The site on this response regulator poses a mixed chemical problem: a binder must cover exposed methionine, isoleucine and leucine side chains while accommodating the charged residues and backbone groups around them.

Target sequence: MKIMIVDDNAGMREMIRDIACRTSDEVVECSDGGTAVTEFGRFRPDTVLMDIEMKGMDGFTAAGHITNIDPAARIIFVTSHNTSAFRTKAKLLHVTGFVCKDRLSDLLTLLERTPSSTPSSEEERS

Starting minibinder, 85 residues: QPPFELVRELERLLRALMRYFRRILRRLIRQLRERRNNKGMNSEEERKLLELIDNLVKKFLKVVREHEENEKKKEELKKEKKEHQ

The two are predicted to dock like this:
Amino acid sequence: MKIMIVDDNAGMREMIRDIACRTSDEVVECSDGGTAVTEFGRFRPDTVLMDIEMKGMDGFTAAGHITNIDPAARIIFVTSHNTSAFRTKAKLLHVTGFVCKDRLSDLLTLLERTPSSTPSSEEERS
Amino acid sequence: QPPFELVRELERLLRALMRYFRRILRRLIRQLRERRNNKGMNSEEERKLLELIDNLVKKFLKVVREHEENEKKKEELKKEKKEHQ
């Protein structure tokens, strides 16, 4: 699987990589939102793990740009702030998921479901 | 001892702690994945392992935060040293 990790803290990126990624995965790390948008077009990841609060371009803005490039992009926000405003904004962007850093193990469950599910006309996600 | 040396020692310690926590975390994640593959883990065992992982991540995040604060102090001390040269 191709995974992009976006967080401005190097230690945090390593932790997310350890939890979310397997040795067989191809991984690109970005330290800011602007770089993430550029690298998305080149790398075309299967999943983007995106921090929200970053210097320069924040994660919501970056996710908006990525969605404009690819409306089917799989974006999971990974953030320290779990506010109703952030969750509402994430819903408006139709992102794949929203994970709090104090429950980072939710990535292990959220990423597990992707390969076993076959989309069908009987199930609706939206 | 000069404050600069203490900041460097703390930096080394914090990096060592981050590596240590990551090593333990990788082991726990490997255990979780192996148990999920072996006829499914019961929900209580999975809950306990996920909780342990989250507790370890909390400790790691504290160390990351302290490392960031120590990096700020290191940069401030470098500025002061250059101003005296």

All structures, and all judgments of whether binding rises, falls or holds, are computed rather than measured. Residues belong to the binder unless assigned to the target. Each mutant is built on and compared with the template, the best design so far.

In helix 1 of the starting design, Leu25, Ile29 and Leu32 cover target Met15, Ile19 and Leu108. Arg22 and Arg26 form salt bridges with target Asp18, and Arg36 with target Glu112. In helix 2, Asp54 hydrogen-bonds to the backbone of target Leu104 and Ser105 and to that serine's hydroxyl, while Val57, Phe60 and Leu61 add nonpolar packing.

Versus the template, the mutant carrying p.Arg26Phe, p.Ile29Thr, p.Arg36Tyr and p.Glu68Gln is predicted to be much the weaker binder. It removes the arginines that pair with target Asp18 and Glu112 and puts a hydroxyl where Ile29 meets nonpolar surface. No reliable pose emerges, so these are only plausible causes. The starting design remains the template.

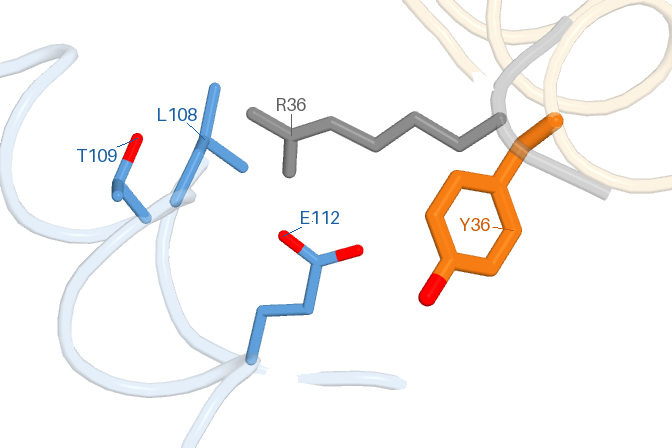
Substitution p.Arg36Tyr overlaid on the template pose, with the old side chain gray, the new one orange and target Leu108, Thr109 and Glu112 blue. Dashes in these pictures mark polar contacts in a single prediction; the text counts only contacts that most of the models share.

The p.Leu17Pro, p.Ile29Val, p.Arg36Leu and p.Lys79Arg mutant shows greatly reduced predicted binding. Val29 still meets target Ile19 and Leu108, but Leu36 only grazes target Leu108, losing the arginine's salt bridge and hydrogen bonds. Positions 17 and 79 make no stable target contact, although proline may disrupt helix 1.

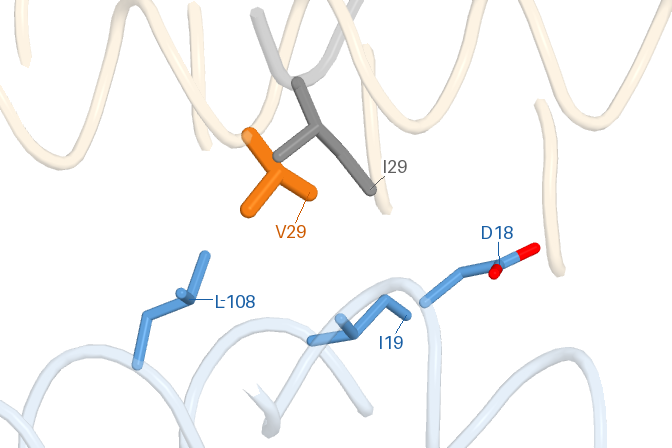
Substitution p.Ile29Val beside target Asp18, Ile19 and Leu108.

With p.Arg26Ala, p.Ile29Val, p.Arg36Leu and p.Glu68Ala, modelled engagement with the target fades sharply. Val29 keeps its partners and Leu36 rests against target Thr109 and Glu112, but the salt bridges from positions 26 and 36 disappear, as does the hydrogen bond from Glu68 to target Asn9. Packing apparently cannot replace these polar interactions.

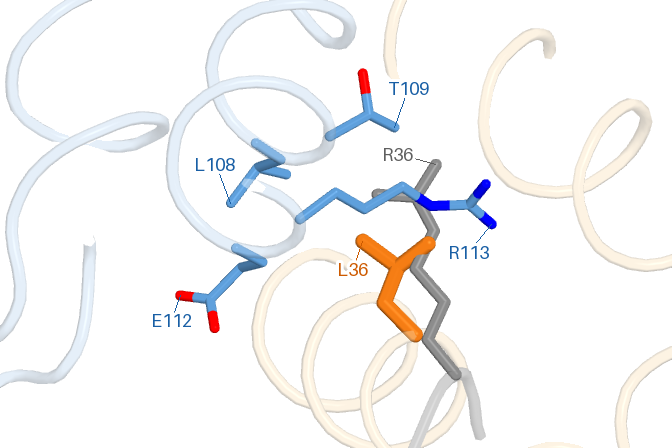
Substitution p.Arg36Leu near target Leu108, Thr109 and Glu112, with the template overlaid on the mutant pose.

Combining p.Leu32Tyr, p.Arg36Asp and p.Leu50Thr leaves the binder's predicted hold far looser. The new contacts are uncertain, but Asp36 may repel target Glu112, and threonine offers less surface than Leu50 presents to target Ser105.

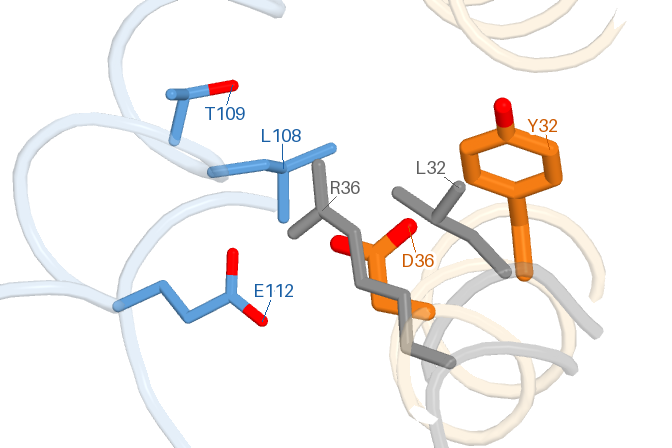
Substitutions p.Arg36Asp and p.Leu32Tyr on the template pose, near target Leu108, Thr109 and Glu112.

The p.Leu32Trp, p.Arg33Met and p.Glu68Phe mutant is computed to be a much weaker binder than the template, and cannot be placed reliably. Its side chains are ill suited to reproduce the hydrogen bonds from Arg33 to the target Ile19 backbone and from Glu68 to target Asn9, which may contribute.

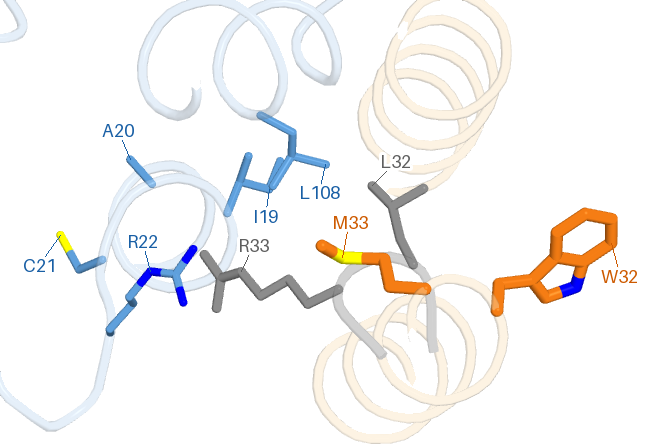
Substitutions p.Arg33Met and p.Leu32Trp on the template pose, near target Ile19, Arg22 and Leu108.

Introducing p.Leu25Gln, p.Asp54Glu and p.Glu68Gly brings a steep decline in predicted binding, with no well-defined pose. Glutamine makes polar a position facing target Met15 and Ile19, and glycine removes the side chain that reaches target Asn9. Glu54 preserves the charge but may be too long for the aspartate's hydrogen bonds.

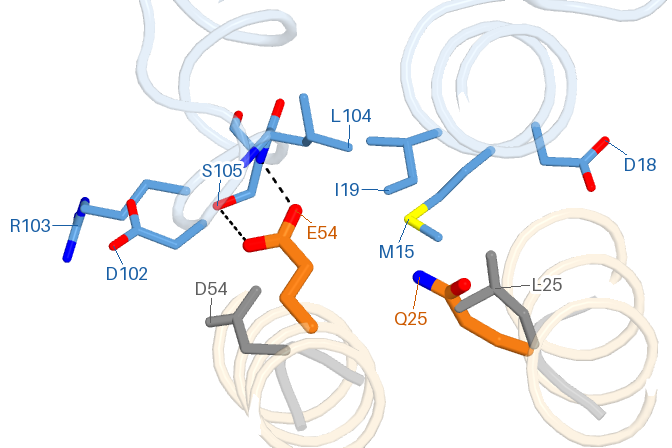
Substitutions p.Asp54Glu and p.Leu25Gln with target Met15, Ile19, Leu104 and Ser105.

Against the template, the p.Arg22Asn, p.Arg26Tyr and p.Asp54Glu mutant is expected to be by far the weaker binder. Its geometry is unresolved, but it lacks the arginines that complement target Glu14 and Asp18, and again lengthens the acid at position 54.

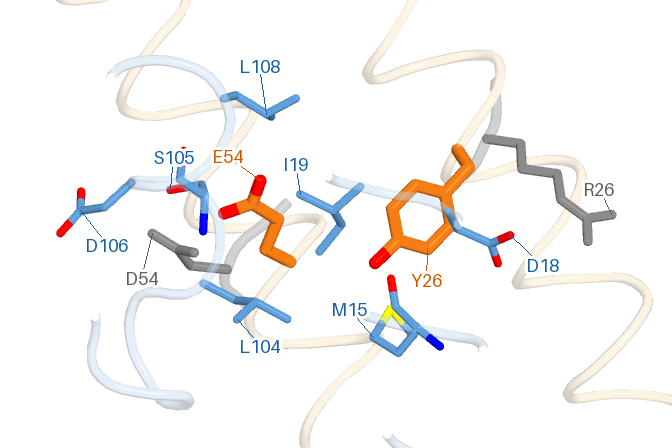
Substitutions p.Asp54Glu and p.Arg26Tyr on the template pose, near target Asp18, Leu104 and Ser105.

The p.Arg26Ala, p.Arg36Leu, p.Phe60His and p.Leu61Phe mutant shows much lower computed binding. It loses salt-bridging arginines and alters the side chains covering target Gly11, Met12 and Met15. Without a dependable pose or single substitutions, these effects cannot be separated.

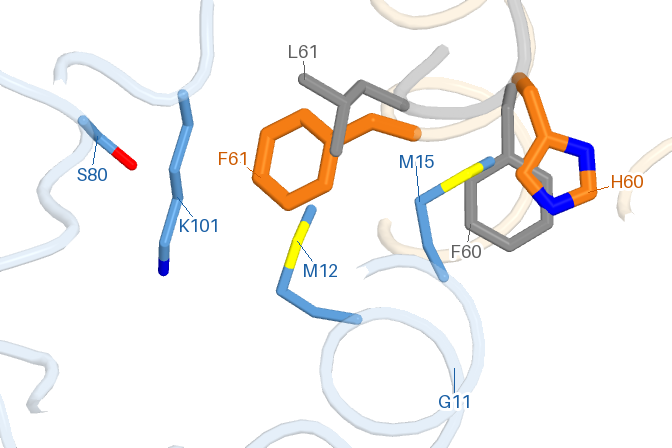
Substitutions p.Leu61Phe and p.Phe60His with target Gly11, Met12, Met15 and Lys101.

With p.Leu25Val, p.Leu32Tyr and p.Val57Gln, predicted engagement intensifies greatly. Gln57 retains the valine's packing against target Met15 and Leu104, reaches target Ile19 and hydrogen-bonds to the target Lys101 backbone. A longer side chain with a polar tip plausibly suits this border between nonpolar surface and loop, although its contribution is not isolated. Val25 keeps only target Met15, and Tyr32 takes over the contact with target Leu108. Elsewhere, Lys58 gains target Asp102, Ile29 leaves target Leu108, and Arg36 loses its hydrogen bonds to target Leu108 and Thr109. This mutant becomes the template.

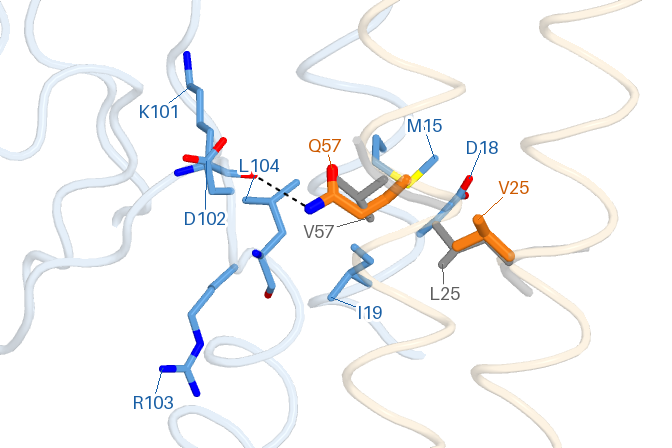
Substitutions p.Val57Gln and p.Leu25Val with target Met15, Ile19, Lys101 and Leu104.

Together, p.Tyr32Phe, p.Arg33Tyr, p.Leu50Tyr and p.Leu61Asn leave the modelled hold much looser, and the placement uncertain. Tyrosine probably cannot copy the hydrogen bonds from Arg33 to the backbone of target Ile19 and Cys21, and asparagine is a less natural partner than Leu61 for target Met12.

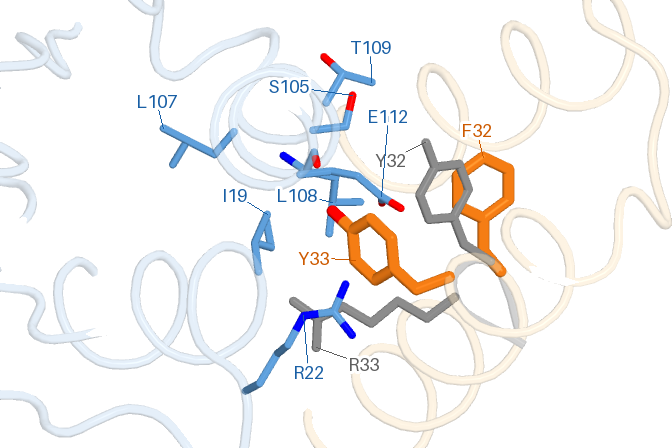
Substitutions p.Arg33Tyr and p.Tyr32Phe on the template pose, near target Ile19, Arg22 and Leu108.

The p.Ile29Phe, p.Val64Glu and p.Glu68His mutant is predicted to be a far weaker binder than the template. No trustworthy complex results. A ring may crowd the spot where Ile29 meets target Ile19, while Glu64 would put a charge where valine lies against target Gly11.

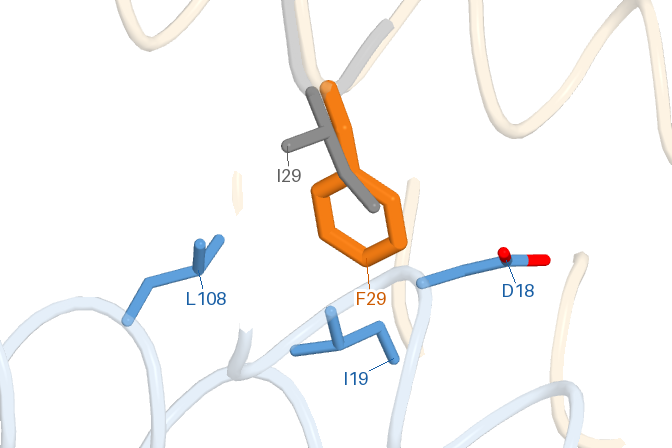
Substitution p.Ile29Phe on the template pose, near target Asp18, Ile19 and Leu108.

Introducing p.Val25Met, p.Tyr32Phe and p.Glu46Lys produces a large drop in computed binding. Yet Met25 reaches both target Met15 and Ile19, Phe32 keeps target Leu108, and Lys46 gains a salt bridge with target Glu112. Gln57 loses target Met15 and Ile19, perhaps displaced by the methionine, but the contacts do not readily explain so large a drop.

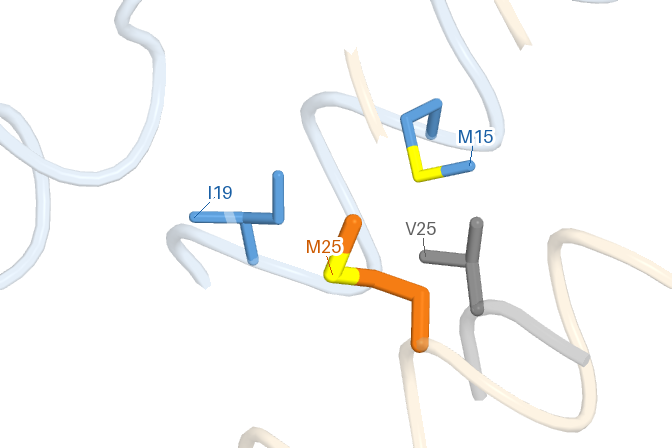
Substitution p.Val25Met beside target Met15 and Ile19.

Relative to the template, the p.Arg22Phe, p.Asp54Glu, p.Lys58Glu and p.Leu61Ile mutant is modelled as much the weaker binder, with no settled pose. Phe22 cannot form the salt bridge with target Asp18, Glu58 may repel target Asp102, and Glu54 may fit poorly against target Leu104 and Ser105.

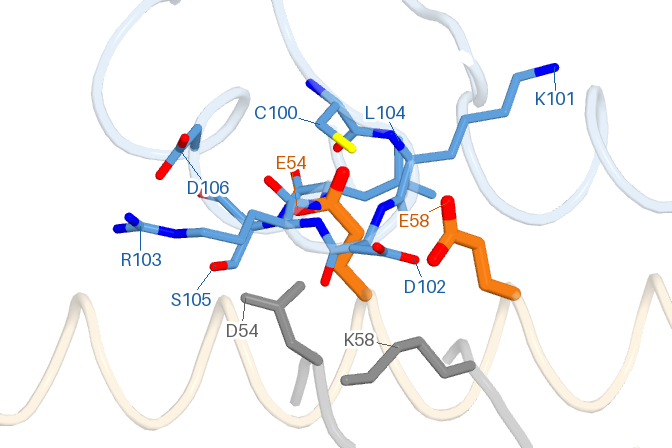
Substitutions p.Asp54Glu and p.Lys58Glu on the template pose, near target Asp102, Leu104 and Ser105.

The p.Ile29Trp, p.Arg36Asn and p.Phe60Gln mutant shows sharply reduced predicted binding. Its contacts cannot be assigned. Possible causes are excess bulk against target Ile19, loss of the charge paired with target Glu112, and removal of the ring over target Met15.

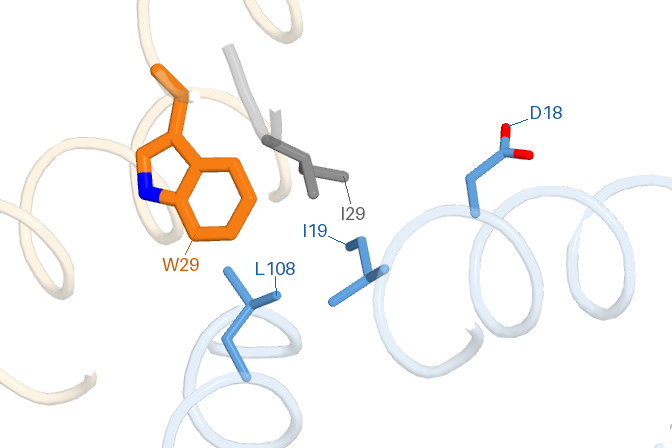
Substitution p.Ile29Trp on the template pose, near target Asp18, Ile19 and Leu108.

With p.Glu9Ala, p.Glu46Arg, p.Lys58Arg and p.Phe60His, engagement is predicted to strengthen. Arg58 keeps the lysine's contact with target Asp102 and adds a hydrogen bond to its backbone, a role well suited to a guanidinium group. His60 stays against target Met15 but leaves target Gly11. Meanwhile, Leu61 gains target Met15 and Arg65 hydrogen-bonds to target Ser80. Val25 loses target Met15, and Gln57 gives up target Ile19 and its bond to target Lys101, so that bond appears dispensable here. Ala9 and Arg46 make no lasting contact, and no substitution can be credited alone. All four pass into the new template.

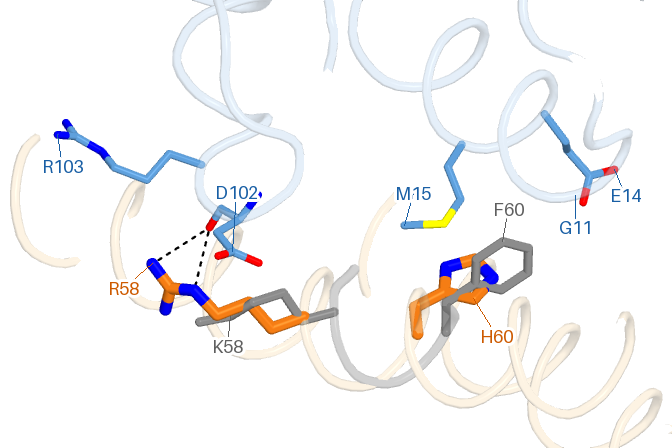
Substitutions p.Phe60His and p.Lys58Arg with target Gly11, Met15 and Asp102.

Combining p.Ile29Gln, p.Arg33Val, p.Arg36Asn and p.Leu50Phe leaves the expected hold far looser. The pose is doubtful, but helix 1 presumably suffers from losing a nonpolar partner for target Ile19, a donor to that residue's backbone, and the salt bridge with target Glu112.

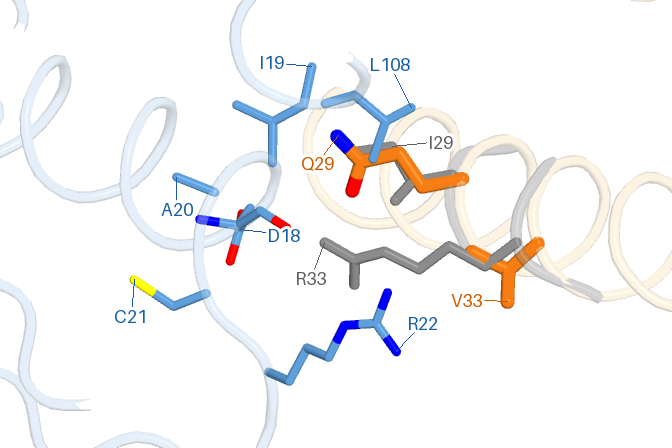
Substitutions p.Arg33Val and p.Ile29Gln on the template pose, near target Ile19, Arg22 and Leu108.

The p.Ile29Val, p.Glu51Asp and p.Val64Ala mutant is computed to be a much weaker binder than the template. Val29 touches target Ile19 and Leu108, Val25 regains packing, and position 51 stays out of contact. However, Ala64 no longer reaches target Gly11, Leu61 leaves target Met15, and Arg65 loses target Ser80. Losses along helix 2 may outweigh gains along helix 1.

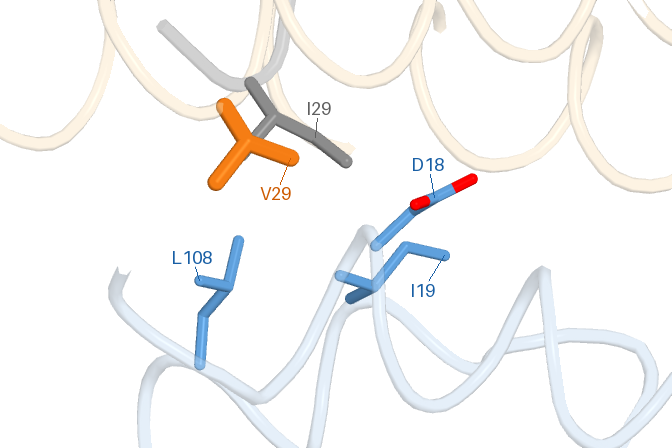
Substitution p.Ile29Val with target Asp18, Ile19 and Leu108.

Introducing p.Ile29Val, p.Asn42Thr and p.Val64Ala gives a decline in predicted binding. Val29 again adds target Leu108, while position 64 loses target Gly11 and Leu61 loses target Met15. Loop residue 42 makes no stable contact. The bond from Arg65 to target Ser80 survives, which may help explain the milder penalty.

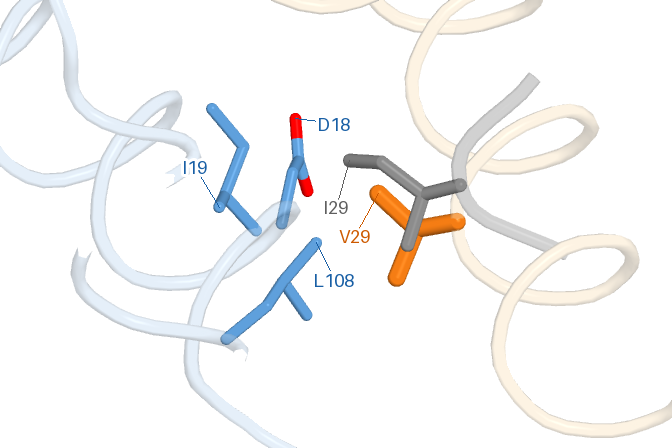
Substitution p.Ile29Val near target Asp18, Ile19 and Leu108.

Versus the template, the p.Met18Ala, p.Leu50Thr and p.Val64Ala mutant is predicted to be the weaker binder. Thr50 preserves the contact with target Ser105, and position 18 has none to lose. Ala64 again falls short of target Gly11, and Arg65 releases target Ser80. This recurrence suggests that Val64 matters, although it is never changed alone.

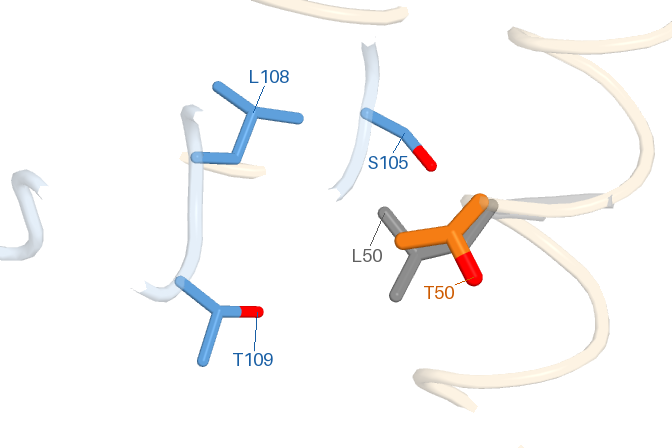
Substitution p.Leu50Thr beside target Ser105, Leu108 and Thr109.

The best design is therefore the standing template, which carries p.Glu9Ala, p.Leu25Val, p.Leu32Tyr, p.Glu46Arg, p.Val57Gln, p.Lys58Arg and p.Phe60His. It has a confidently modelled interface and is predicted to bind far better than the starting design.

Final sequence: QPPFELVRALERLLRALMRYFRRIVRRLIRQYRERRNNKGMNSEERRKLLELIDNLQRKHLKVVREHEENEKKKEELKKEKKEHQ

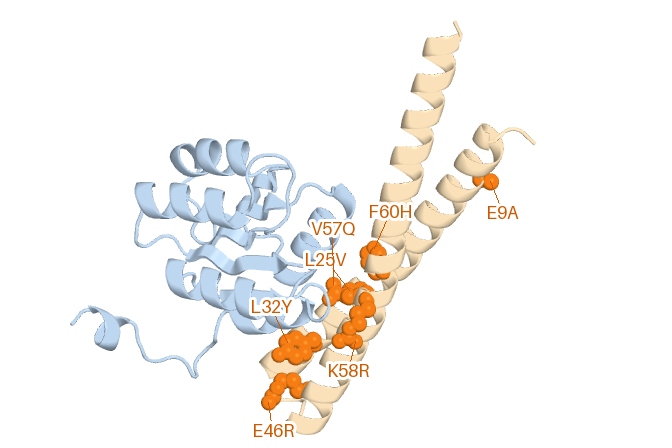
The final complex, with the target pale blue, the binder pale orange and side chains that differ from the start as orange spheres.

Because substitutions always come in groups, preferences at single positions remain inferences. On helix 1, the predictions favor arginines at 22 and 26 for the acidic patch of target Glu14 and Asp18, at 33 for the target Ile19 backbone, and at 36 for target Glu112. Between them, they favor isoleucine at 29 against target Ile19 and accommodate tyrosine at 32 against target Leu108.

On helix 2, they favor a short acid at 54 for target Leu104 and Ser105, with Leu50 alongside. Gln57, His60 and Leu61 surround target Met15, and a nonpolar side chain the size of Val64 reaches target Gly11. Arg58, Arg65 and Glu68 supply hydrogen bonds to target Asp102, Ser80 and Asn9, respectively. The predictions disfavor combinations that remove the interface arginines of helix 1, lengthen Asp54, replace Ile29 or Glu68, or make position 64 smaller or charged.